# A nanobody against a bacterial DUF7734 domain-containing protein

Target sequence: MVEVLGRLEQYSRRFPQEVLVLEAQVGDQQEQVMIFKGISSLLLGATAFDPDVPVLPDAAVLVSLDRLRSPYTPQQPQYLAQGLTPDAVETLLTAAGC

Starting nanobody: QVQLVESGGGLVQAGGSLRLSCAASGRNIDILIMGWFRQAPGKERDIVAAINWPIGRTYYADSVKGRFTISRDNAKNTVYLQMNSLKPEDTAVYYCNAKVLDLDTGTAIYSWGQGTQVTVSS

Modelled complex:
């Protein structure tokens, strides 16, 4: 997970008009992570504000990725892609040079 | 380099409402997440609600779901907490908290407000 998260952060710095929403499996729980302009942030819970807590453990498994257009319009969110599989994410990152 | 200023706390009777505000200020920043924590005497500081700024998704602690609503005003870099159906158990100091991107350095900054007292009388 750490490697792919770093590559997604690189992607988000290169494409600041996109917000990425990553879903990952962590043990029996799922976590959602926003990646925007090179910064990863948990969407849920108090640890999203704790700089000492990693966003995801290394054992986390990528489930899917959404690409949304920034700036976000809550009434009409603009998905550039939704539910990208791990293979589709690899293709995206490779094509972007990340 | 990010300052958070809370307002809107006070004394209210049970069943009443209050609206808290927190304005973020700083040079060349983008807000990533803002939210509210609270701390009652002798207790730990616990999350109440948060909003993910770029995508507008919200989080609520179970104890406040259905009663509290977090919202934002992007133009003012301001987050709000509308607190309805207040209970004596909601009595606490409420703190604004933010994770922001420093656009000059490309790094995250974490900041806390000074806190605002909310007291709910029975």
């Amino acid at each position: 997970m750490v490697e792919v998260l770093g590559r997604l952060e690189q992607y988000s710095r290169r494409f600041p008009q996109e917000v990425l929403v990553l879903e990952a499996q962590v043990g029996d729980q799922q976590e959602q992570v926003m990646i925007f302009k090179g910064i990863s942030s948990l969407l849920l819970g108090a640890t999203a504000f704790d700089p000492d807590v990693p966003v995801l453990p290394d054992a986390a498994v990528l489930v899917s990725l959404d690409r949304l257009r920034s700036p976000y319009t809550p009434q009409q969110p603009q998905y550039l892609a939704q539910g990208l599989t791990p293979d589709a994410v690899e293709t995206l990152l490779t094509a972007a040079g990340c | 380099q990010v300052q958070l200023v809370e307002s809107g706390g006070g004394l209210v009777q049970a069943g009443g409402s209050l609206r808290l505000s927190c304005a973020a200020s700083g040079r060349n920043i983008d807000i990533l997440i803002m939210g509210w924590f609270r701390q009652a005497p002798g207790k730990e500081r616990d999350i109440v609600a948060a909003i993910n700024w770029p995508i507008g998704r919200t989080y609520y602690a179970d104890s406040v779901k259905g009663r509290f609503t977090i919202s934002r005003d992007n133009a003012k870099n301001t987050v709000y907490l509308q607190m309805n159906s207040l209970k004596p158990e909601d009595t606490a100091v409420y703190y604004c908290n933010a994770k922001v991107l420093d656009l000059d350095t490309g790094t995250a900054i974490y900041s806390w407000g000074q806190g605002t007292q909310v007291t709910v009388s029975s």

The site on this DUF7734 protein is largely hydrophobic. Its strands carry V19, V21, M34, F36 and I39 beside the polar S40 and S41, loops contribute K37, L43 to G45, P51 and Y72, and a helical stretch presents A46, A48 and F49. Numbering is sequential along each chain, not by an antibody scheme. All structures and changes in binding described here are computed, not measured at the bench.

## The CDR loops across the strands and helix

The first design changes the nanobody's CDR3: N to Q at position 97, which touches target F49, and L to F at position 101, which lies against target K37 and I39. The predicted effect is strongly negative. Both residues keep their partners, but contacts with target A46 and V19 disappear elsewhere, and neither substitution can be singled out.

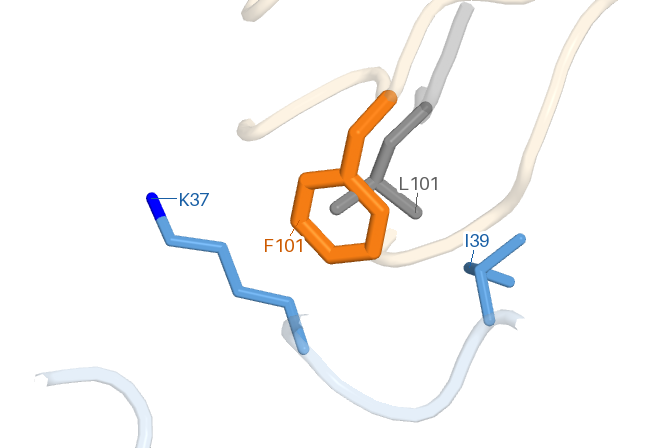
L to F at position 101 beside K37 and I39, with the old side chain gray, the new one orange and target residues blue. These views use one predicted model apiece and draw its polar contacts as dashes; the text counts only contacts that most of the models share.

Next come L to Y at position 32, P to T at 54 and G to K at 56. The leucine rests on target M34 and I39, the proline on V19, M34 and F36, and the glycine grazes Y72. The calculation heavily disfavors the combination. No reliable binding mode emerges, perhaps because polar groups are brought onto a greasy surface.

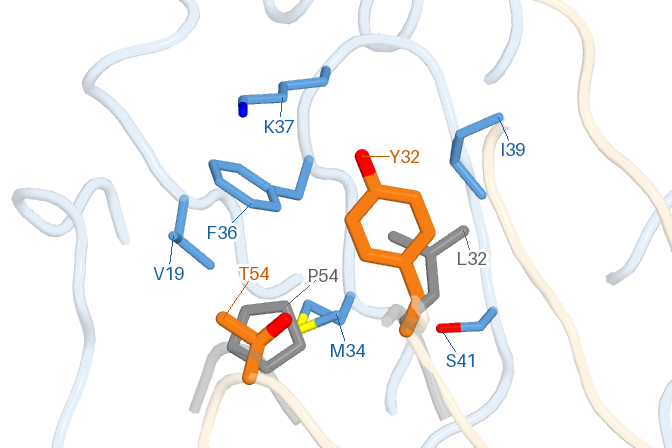
P to T at 54 and L to Y at 32, near target V19, M34, F36 and I39.

In CDR1, I to L at position 33 alters a residue that sits against target F49. This is predicted to be advantageous and becomes the running best. Leucine keeps F49 and adds target A48, although binder I55 loses Y72. Branching farther from the backbone probably fits the helix better.

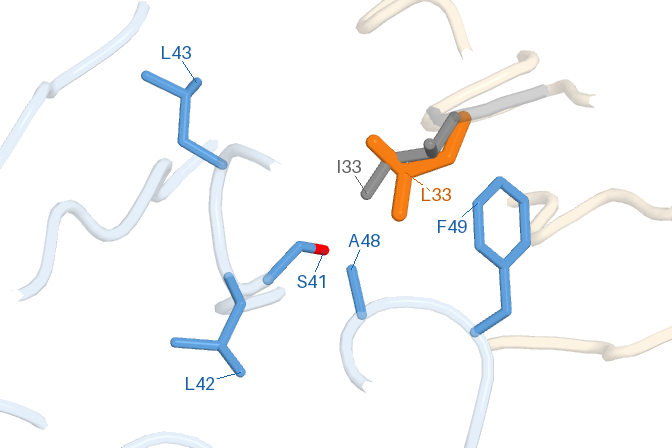
I to L at 33, with target A48 and F49.

K to R at position 99 replaces a lysine that hydrogen-bonds to target S41 and the backbone of S40. It is expected to reduce affinity sharply. Arginine holds the backbone bond but loses the one to S41, and binder R57 leaves target L43. The charge is unchanged, so lysine's compact tip seems to matter.

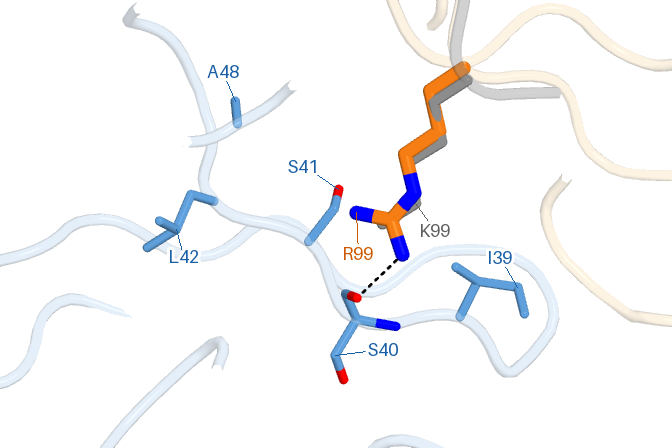
K to R at 99, beside target S40 and S41.

## CDR1 and CDR2 on the hydrophobic strands

L to F at position 32, over target M34 and I39, is paired with I to V at 55, over V19 and V21. The pair is predicted to be very damaging, and the nanobody cannot be placed with certainty. Crowding at 32 or lost coverage at 55 could be responsible.

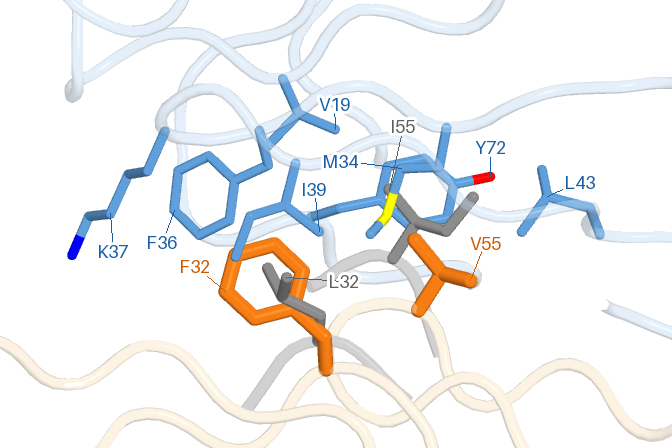
I to V at 55 and L to F at 32, near target V19, M34 and I39.

Another design combines L to F at position 32, again at target M34 and I39, with P to E at 54, which covers V19, M34 and F36. The predicted effect is severely negative, leaving no dependable complex. Burying a carboxylate here would probably be costly, though the phenylalanine may share the blame.

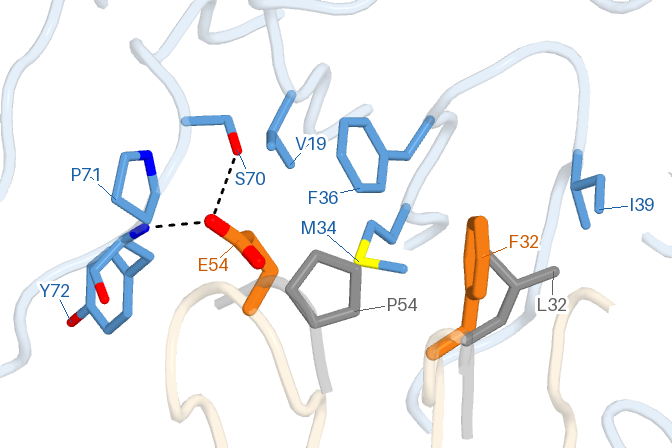
P to E at 54 and L to F at 32, near target V19, M34, F36 and I39.

W to F at position 53, which has no lasting target contact, accompanies P to V at 54, on that same patch. The calculation favors this design, and both substitutions join the running best. F53 also makes no lasting contact, V54 keeps all three partners, and binder I55 loses target V19. The contacts do not explain the gain.

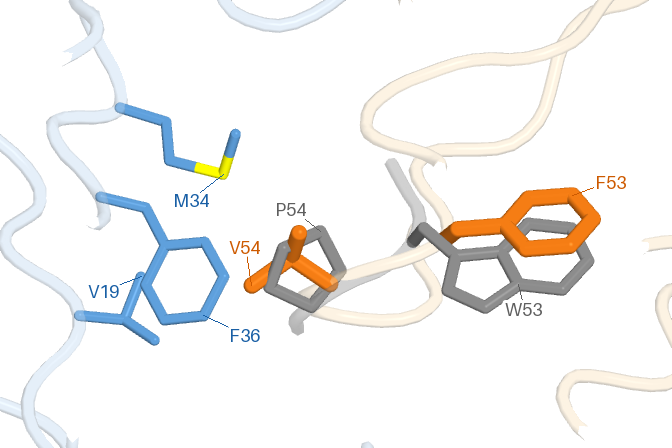
P to V at 54 and W to F at 53, with target V19, M34 and F36.

The next substitutions are N to F at position 52, on target M34, T to W at 58, at the fringe of L44, and K to S at 99, bonded to S40 and S41. Together they are expected to reduce affinity greatly, and the binding mode becomes uncertain. Serine is probably too short for lysine's hydrogen bonds, but two new rings confound the reading.

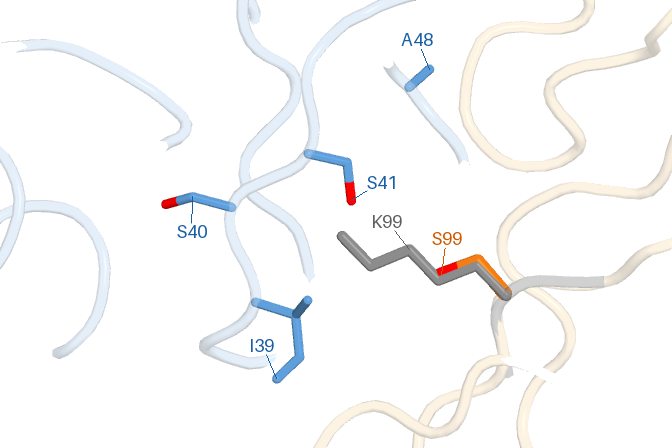
K to S at 99, laid onto the earlier pose, with target S40 and S41.

D to E at position 30, which forms a salt bridge with target K37, comes with N to W at 52, against M34. The predicted effect is negative. Glutamate keeps the bridge and adds target F36, and binder A108 gains I39, while tryptophan trades M34 for L42 and L43. The large ring may fit poorly.

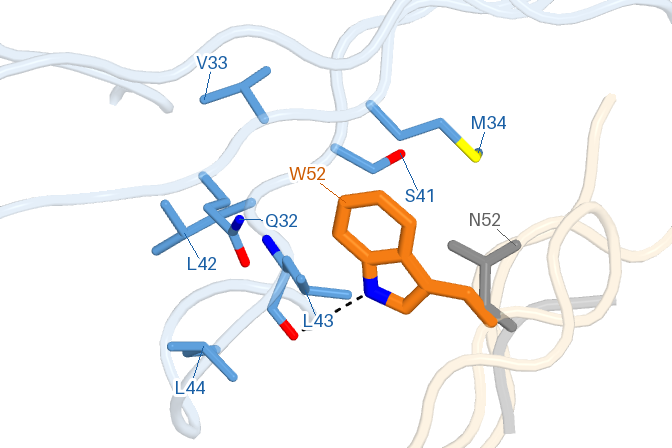
N to W at 52, among target M34, L42 and L43.

## The target's loops and the borders of the site

Y to S at position 59 removes a ring from target L44 and G45, while L to Y at 101 replaces the contact with K37 and I39. The calculation strongly disfavors this design. S59 has no stable partner, and Y101 keeps K37 but reaches target P16 and R13, bonding to the latter's backbone. The nanobody shifts, and its new hydrogen bonds apparently cannot repay lost contacts with A46, M34 and V19.

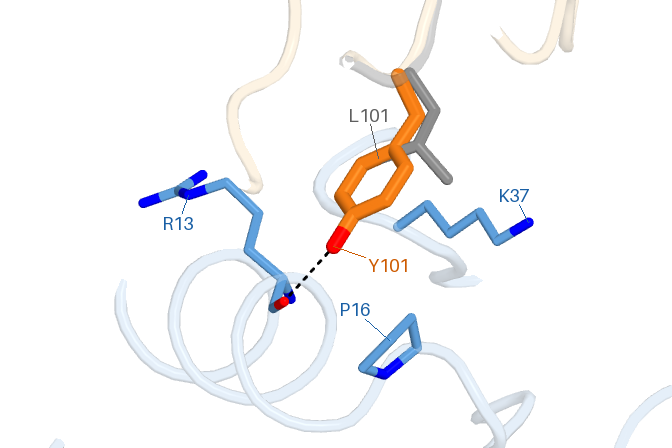
L to Y at 101, with the old binder laid onto the new pose, beside target R13, P16 and K37.

L to I at position 32, now on target I39, goes with N to R at 97, on F49. These are predicted to be tolerated, with no real gain, and the running best stands. Isoleucine only brushes target M34 and S41, while arginine adds a hydrogen bond to the F49 backbone. The two effects may cancel.

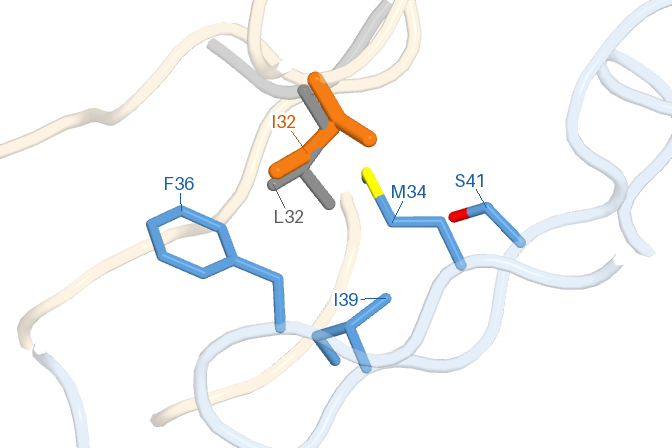
L to I at 32, near target M34, I39 and S41.

Then come L to Q at position 32, on target I39, I to L at 51, skimming L44, and Y to F at 110, against F49 and P51. A large loss of affinity is expected, with no convincing placement. A polar amide at 32 is one plausible cause.

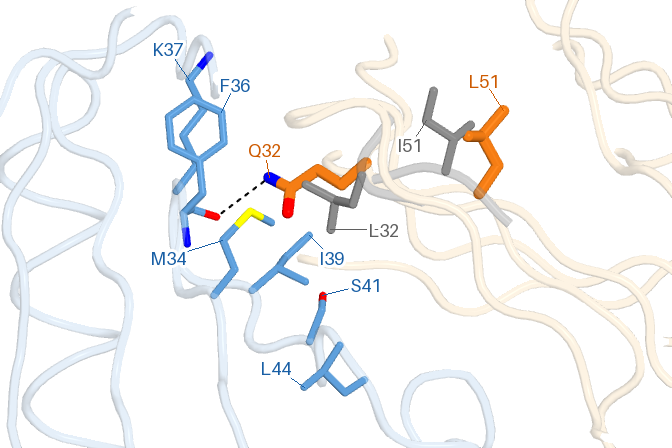
L to Q at 32 and I to L at 51, near target I39 and L44.

V to F at position 54, on target V19, M34 and F36, is combined with I to N at 55, on Y72. This is predicted to be highly damaging, and no trustworthy complex forms. The patch may accept neither the bulk nor the polarity.

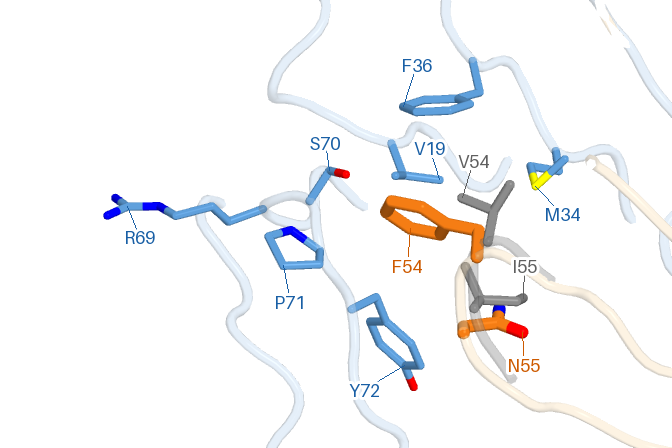
V to F at 54 and I to N at 55, laid onto the earlier pose, near target V19, M34, F36 and Y72.

The following design takes D to E at position 30, paired with target K37, I to L at 55, on Y72, and N to R at 97, on F49. It is expected to enhance affinity, and all three enter the running best. L55 spans target V19, V21, M34, L43 and Y72, E30 adds F36, and R97 bonds to the F49 backbone. Binder I47 and A108 also gain F49 and I39, respectively. Leucine's wider coverage is an appealing explanation, but no design isolates it.

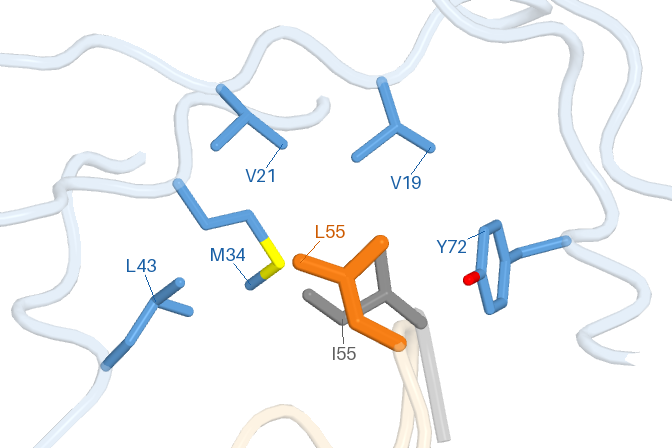
I to L at 55, among target V19, V21, M34, L43 and Y72.

## CDR3 and its neighbors around K37 and I39

L to E at position 32, on target F36 and I39, joins L to I at 103, just reaching K37, and Y to R at 110, on F49 and P51. The predicted effect is strongly negative, with the binding mode unresolved. Charges at two hydrophobic contacts are the likely problem.

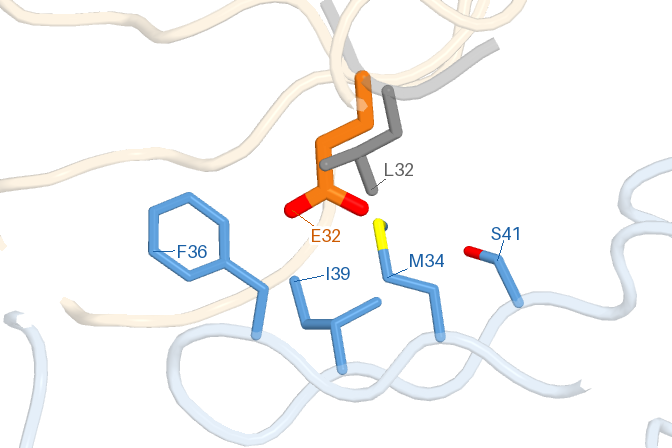
L to E at 32, beside target F36 and I39.

R to M at position 57, on target L43, is paired with L to F at 101, on K37 and I39. The calculation is essentially indifferent, so neither is kept. Both retain their partners, suggesting that nonpolar contact is what these positions supply and that F101 is acceptable in this background.

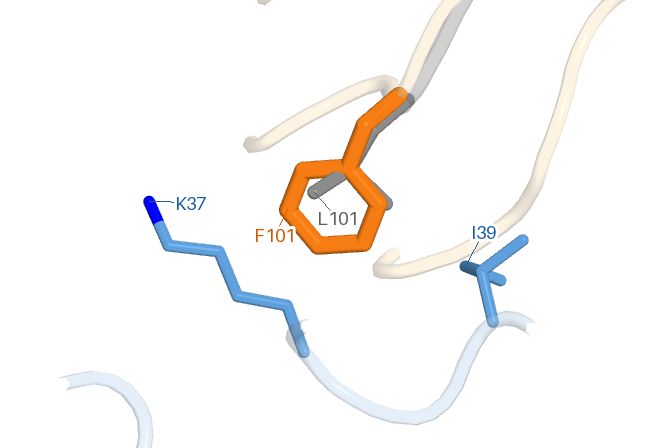
L to F at 101, with target K37 and I39.

G to H at position 106 changes a residue that scarcely meets target I39. The predicted effect is neutral, and the glycine stays. Histidine only grazes target R13 and I39, probably too peripherally to matter.

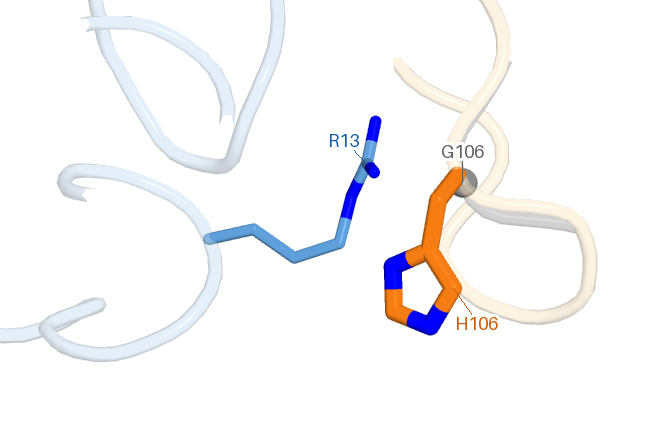
G to H at 106, near target R13.

## The whole interface

The best design overall carries E30, L33, F53, V54, L55 and R97. The calculation favors it greatly over the start and models its interface with confidence.

Final nanobody: QVQLVESGGGLVQAGGSLRLSCAASGRNIEILLMGWFRQAPGKERDIVAAINFVLGRTYYADSVKGRFTISRDNAKNTVYLQMNSLKPEDTAVYYCRAKVLDLDTGTAIYSWGQGTQVTVSS

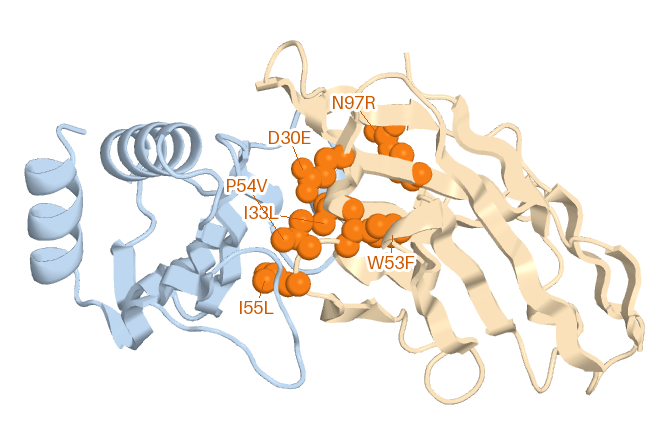
The final complex, with the target pale blue, the binder pale orange and the side chains that differ from the start as orange spheres.

The predictions favor aliphatic side chains over the target's strands: binder V54 and L55 on the patch around V19 and M34, and L32 on F36 and I39. They favor enclosing target F49 with binder L33, Y110, R97 and framework F37 and I47. The polar anchors are a lysine at 99 for target S40 and S41, and an acidic residue at 30 for K37. Binder Y59 covers target G45, while positions 57, 101 and 106 allow some variation.

Arginine at 99 is disfavored on its own. Aromatic or polar residues at 32 and 54, large rings at 52 and shorter side chains at 55 or 59 also look best avoided, although each of those was tried only alongside other substitutions.